The target is recombination protein NinG from Comamonadaceae, possibly a single domain of it: MSFRRTRCAHCKAKLAPERPSQIVHAECAEPYAIAKREKEERAQAKAARMAAKIEKAETRRLREQQKGLRELLAEAQTAFNEFIRLRDAGLPCICCGMPFEPMKPGGSMDAGHFRSRSTAPHLRFNEDNVFGQRKNCNRPGGTTYSKFRAGVLARIG

The starting design is an 85-residue minibinder: PRELFKELFKDSDKFLDFSKNIDKQIQLLERLIKIFKKRRNFLRFFREKGIRPNDFSLFNSEEYRELQQEVADLYSDFNFDDLDD

The binder's first helix lies along a target surface with hydrophobic L69, L72, L73, F80, F83, L86 and F125 and acidic E75, E82 and E127. All structures and binding effects here are computed estimates, untested by experiment. Substitutions are always in the binder, and each design is compared with the best so far, the incumbent.

Problem: F36 packs against target A76, A79, F80 and F125, and Y64 hydrogen-bonds to target E127. Do F36->V and Y64->N improve predicted binding?

Solution: No, they are roughly neutral, so the start remains the incumbent. V36 keeps target A79 and F80, while N64 makes no lasting contact. Neither aromatic ring seems essential here.

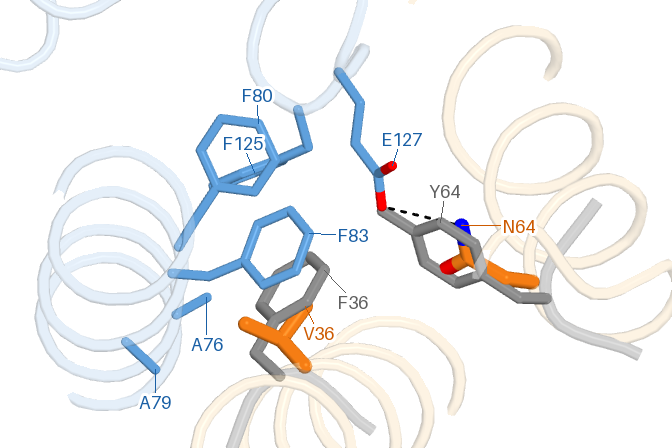
F36->V and Y64->N near target A79, F80 and E127, with old side chains gray, new ones orange and target residues blue. The close-ups each come from a single predicted structure, whose polar contacts are dashed; the text follows the consensus of the predictions, so the two can differ.

Problem: D13 grazes target T119, I26 rests on target L72, and R44 forms a salt bridge with target E82. Which is predicted to bind more tightly, the incumbent or a design with D13->Y, I26->V and R44->H?

Solution: The incumbent. Y13 finds no stable partner, and V26 still meets target L72. H44 touches target L86 but, shorter and mostly uncharged, lacks the salt bridge, a plausible cost.

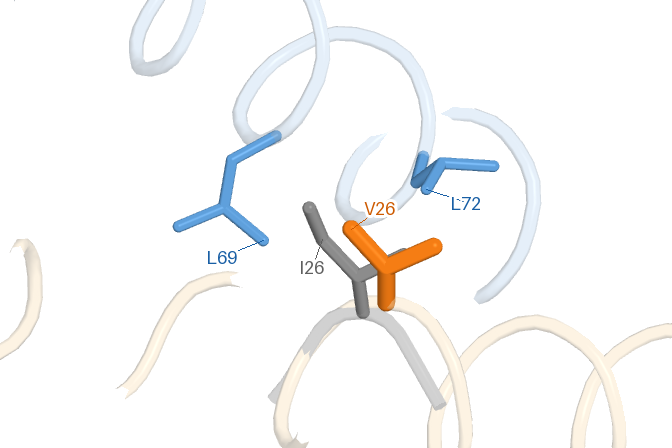
I26->V beside target L69 and L72.

Problem: F36 covers target A76, A79, F80 and F125, R40 pairs with target E82 and touches L86, and N54 has no regular contact. Will F36->E, R40->V and N54->Y strengthen modeled binding?

Solution: Yes, and this design becomes the incumbent. E36 lies against target A79 and F80, V40 against target E82 and F83, and Y54 has no settled partner. Valine may suit the ring of target F83, but the contacts do not clearly explain the gain.

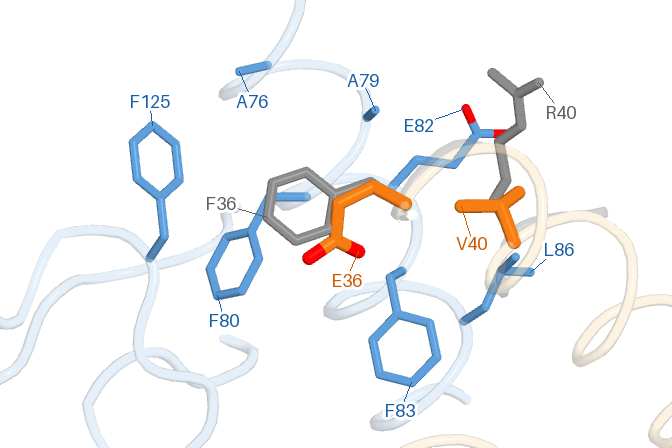
F36->E and R40->V among target A79, F80, E82 and F83.

Problem: R39 touches target F83 and pairs with E127, while binder F80 contacts target L73, R117, P121 and R124. Do R39->K and F80->W make the binder less effective in the prediction?

Solution: No, more effective, and both are carried forward. The binder shifts, K39 keeps the salt bridge while also packing against target E127, and W80 meets target P121, H122 and F125. Binder S19 gains hydrogen bonds to target Q65. The larger indole may fit the target loop better, though neither substitution is tested alone.

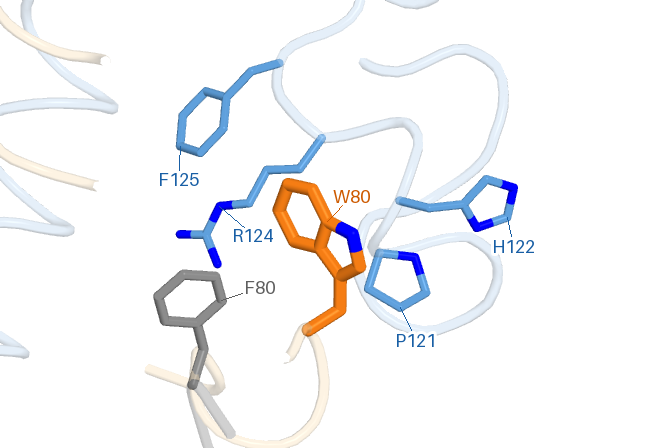
F80->W near target P121, H122 and F125, with the old binder overlaid on the new pose.

Problem: K6 has no steady partner, S19 hydrogen-bonds to target Q65, and I22 packs against target Q65, Q66 and L69. May I ask whether K6->L, S19->K and I22->L are bad news for predicted binding?

Solution: Yes, they are, and the incumbent stays. L6 remains unengaged and L22 loses target Q66. K19 touches target L62 but trades its hydrogen bonds for a position near target R61, where like charges probably repel.

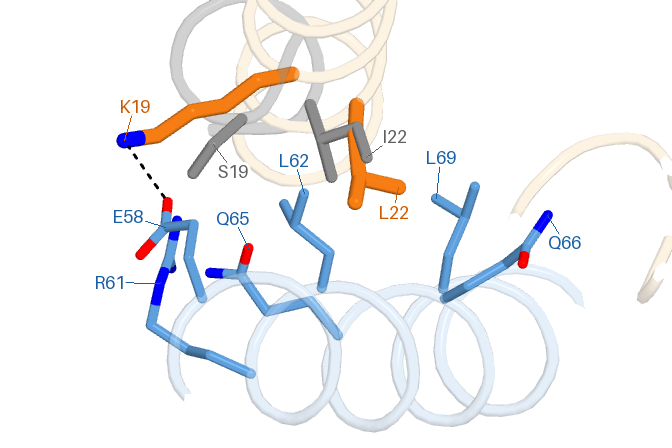
I22->L and S19->K near target R61, Q65 and L69.

Problem: F18 rests on target L62, and binder L83 touches target L73 and makes a backbone hydrogen bond with R124. Do F18->Y and L83->V improve computed binding?

Solution: No, they worsen it and are dropped. In a shifted pose, Y18 loses steady contact, and V83 meets target L69, R70 and L73 without the bond to R124. Loosening these two separate anchors may account for the decline.

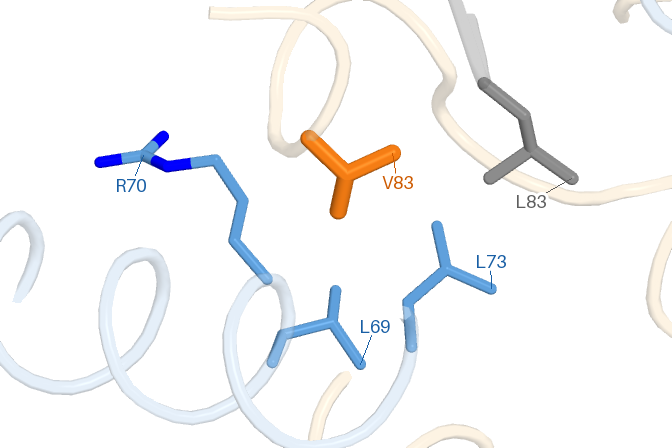
L83->V near target L69, R70 and L73, with the old binder overlaid on the new pose.

Problem: L43 sits among target F83, L86 and R87, while D85 touches target L73 and pairs with R124. Which is expected to bind more tightly, the incumbent or a design with L43->F and D85->N?

Solution: Neither; they look equivalent, so the incumbent stands. F43 keeps only target F83, and N85 makes a backbone hydrogen bond with target Q66. Binder D84 takes over the salt bridge to target R124, perhaps compensating.

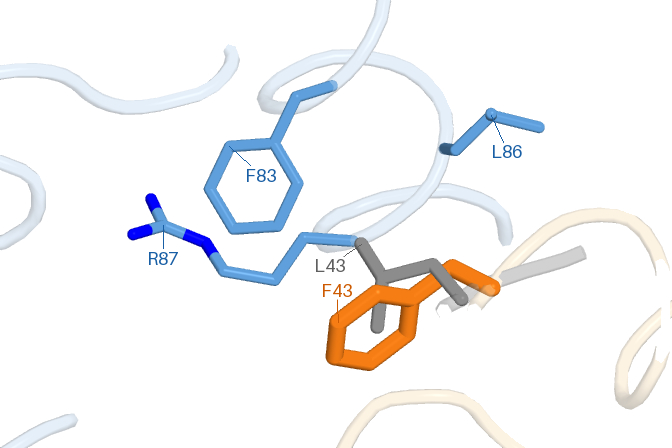
L43->F beside target F83, L86 and R87.

Problem: F15 leans on target E58, I33 packs against target L72, E75 and A76, and K39 pairs with target E127. Will F15->K, I33->N and K39->Q strengthen modeled binding?

Solution: No, they weaken it greatly and are discarded. The binder adopts another pose, where K15 and N33 merely brush the target and Q39 hydrogen-bonds to the backbone of target P121 and touches F125. Losing hydrophobic packing and a salt bridge together probably unseats the helix.

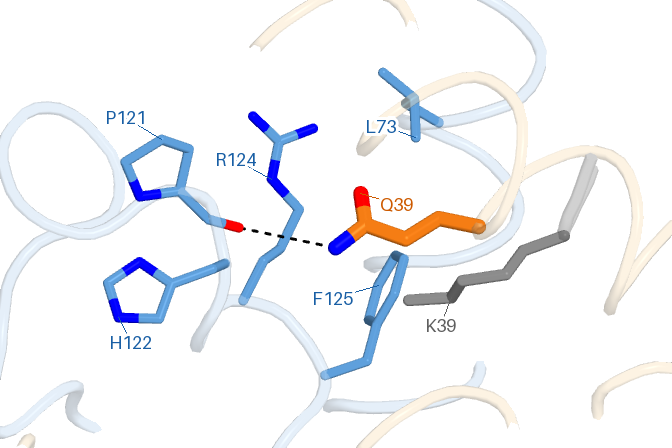
K39->Q near target P121 and F125, with the old binder overlaid on the new pose.

Problem: F15 contacts target E58, L43 contacts target F83, L86 and R87, and P53 touches target R87. Do F15->V, L43->F and P53->Q make the binder less effective in the prediction?

Solution: Yes, so the incumbent remains. The pose shifts, and F43 keeps all three partners, but V15 and Q53 only graze the target. Since L43->F was tolerated earlier, the other two substitutions are likelier causes.

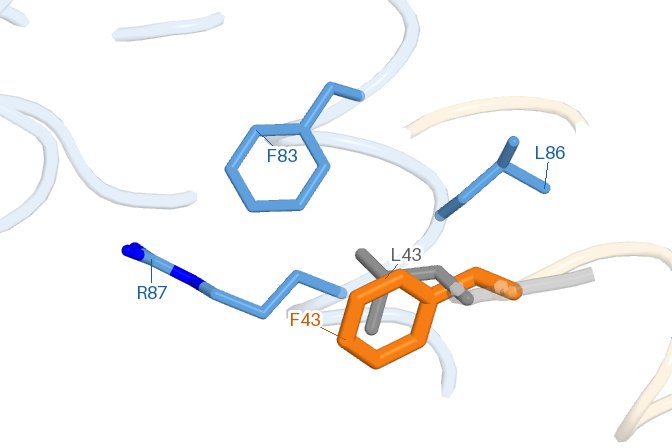
L43->F with target F83, L86 and R87.

Problem: Q25 skims target L69, and I33 lies against target L72, E75 and A76. Are Q25->F and I33->H bad news for predicted binding?

Solution: Yes, very bad, and neither is kept. No reliable pose emerges, so new contacts cannot be read. Both polar replacements of I33 accompany large losses, suggesting this spot needs an aliphatic side chain, though neither comes alone.

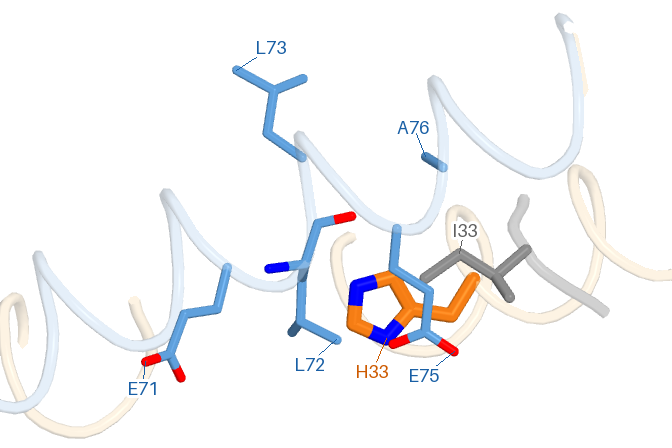
I33->H near target L72, E75 and A76, with the variant overlaid on the earlier design's pose.

Problem: E36 touches target A79 and F80, V40 touches target E82 and F83, and L58 has no lasting contact. Do E36->F, V40->A and L58->F improve computed binding?

Solution: No, they worsen it, leaving the incumbent in place. The pose shifts and F36 regains target F125, but A40 hardly reaches target F83 or L86, and F58 stays unengaged. Alanine may be too small at position 40.

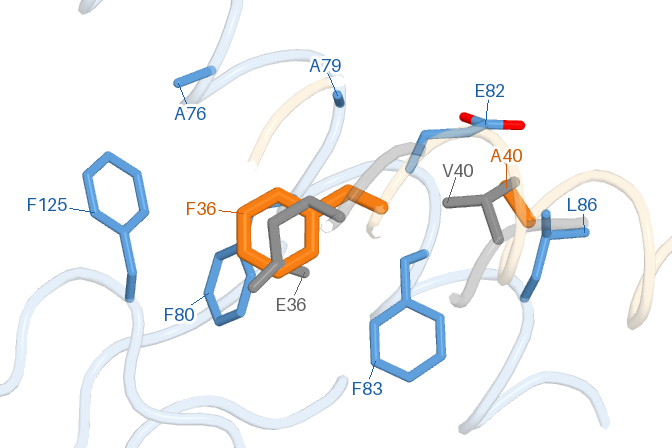
E36->F and V40->A near target F80, F83, L86 and F125.

Problem: F18 rests on target L62, while K37 and K39 form salt bridges with target E75 and E127, respectively. Which is predicted to bind more tightly, the incumbent or a design with F18->W, K37->E and K39->L?

Solution: The incumbent, by far. The variant cannot be placed with confidence. It removes both positive charges and would put E37 near acidic target E75, a likely penalty, although the bulk of W18 could contribute.

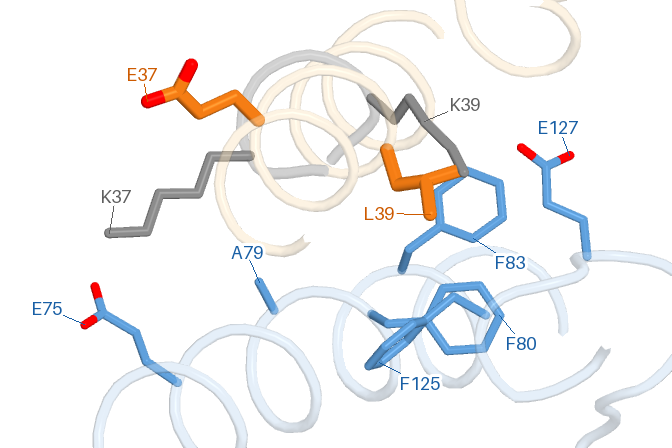
K39->L and K37->E near target E127 and E75, with the variant overlaid on the earlier design's pose.

Problem: V40 packs against target E82 and F83, and V71 has no regular partner. Will V40->N and V71->F strengthen modeled binding?

Solution: No, it is about as strong, and the incumbent holds. N40 keeps that packing, adds target L86 and hydrogen-bonds to the backbone of target A79 and F83, while F71 reaches target F125. Binder S19 loses its bonds to target Q65, perhaps offsetting these gains.

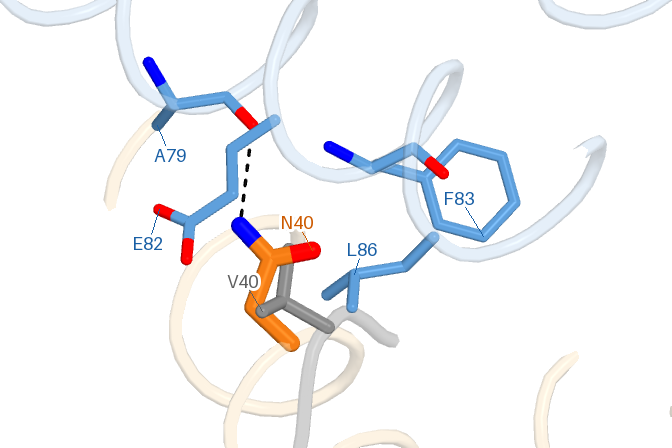
V40->N among target A79, E82, F83 and L86.

Problem: I22 contacts target Q65, Q66 and L69, L29 contacts target L69, L72 and L73, and E36 contacts target A79 and F80. Do I22->V, L29->A and E36->Q make the binder less effective in the prediction?

Solution: Yes, much less, so they are rejected. The pose shifts, with V22 keeping only target Q65 and A29 only target L72, while Q36 retains both partners. Reduced packing on the target's leucines is the likely cause.

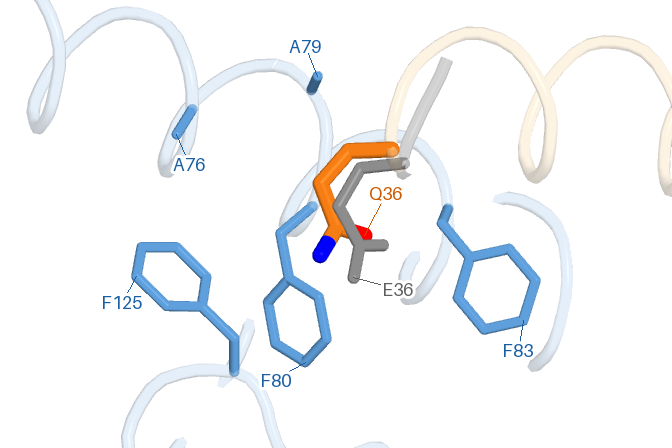
E36->Q beside target A79 and F80.

Problem: F18 touches target L62, and I26 touches target L69 and L72. Are F18->M and I26->L bad news for predicted binding?

Solution: No, neither good nor bad, and the incumbent is retained. M18 keeps target L62, while L26 keeps both leucines and adds target G68. Hydrophobic side chains of similar size seem interchangeable here.

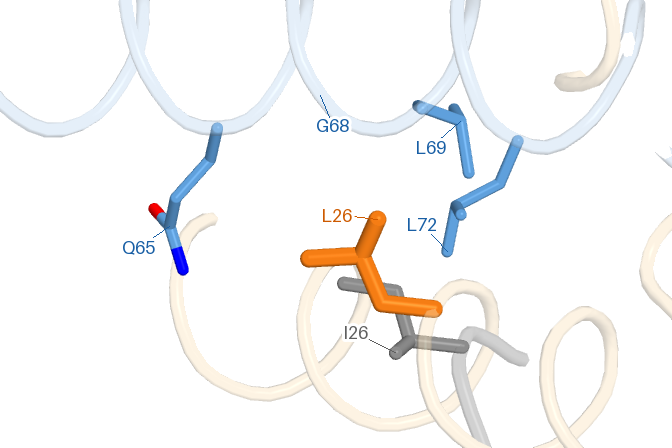
I26->L near target G68, L69 and L72.

The best design carries F36->E, R39->K, R40->V, N54->Y and F80->W, and is predicted to bind far better than the start, with a confidently modeled interface: PRELFKELFKDSDKFLDFSKNIDKQIQLLERLIKIEKKKVNFLRFFREKGIRPYDFSLFNSEEYRELQQEVADLYSDFNWDDLDD

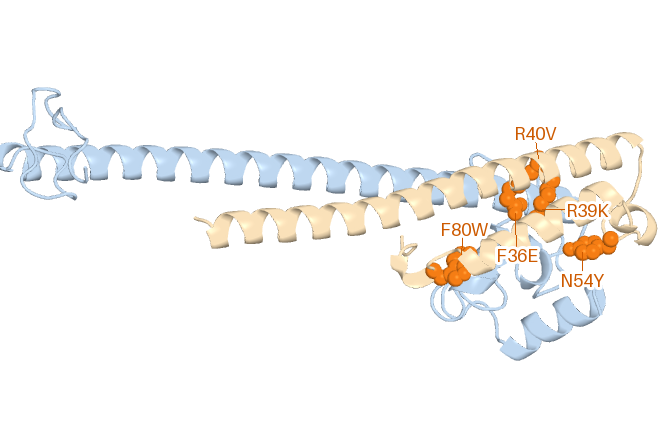
The final complex, with the target pale blue, the binder pale orange and side chains that differ from the start as orange spheres.

The predictions favor full-sized aliphatic side chains at binder positions 22, 26, 29 and 33, along target L69, L72, L73 and A76, with phenylalanine or methionine at 18. They favor positive charges at 37, 39 and 44, facing target E75, E127 and E82. Position 36 needs no ring, 40 accepts valine or asparagine, and 43 takes leucine or, in one setting, phenylalanine.

Around this core, the favored design sets binder S19 against target Q65, binder W80 against target P121, H122 and F125, and binder Y54, now engaged, against target R87, D88 and L91. Although the substitutions always come in groups, the predictions argue against shrinking the aliphatic core, making position 33 polar, removing the salt bridges along the first helix, or placing like charges near target R61 and E75.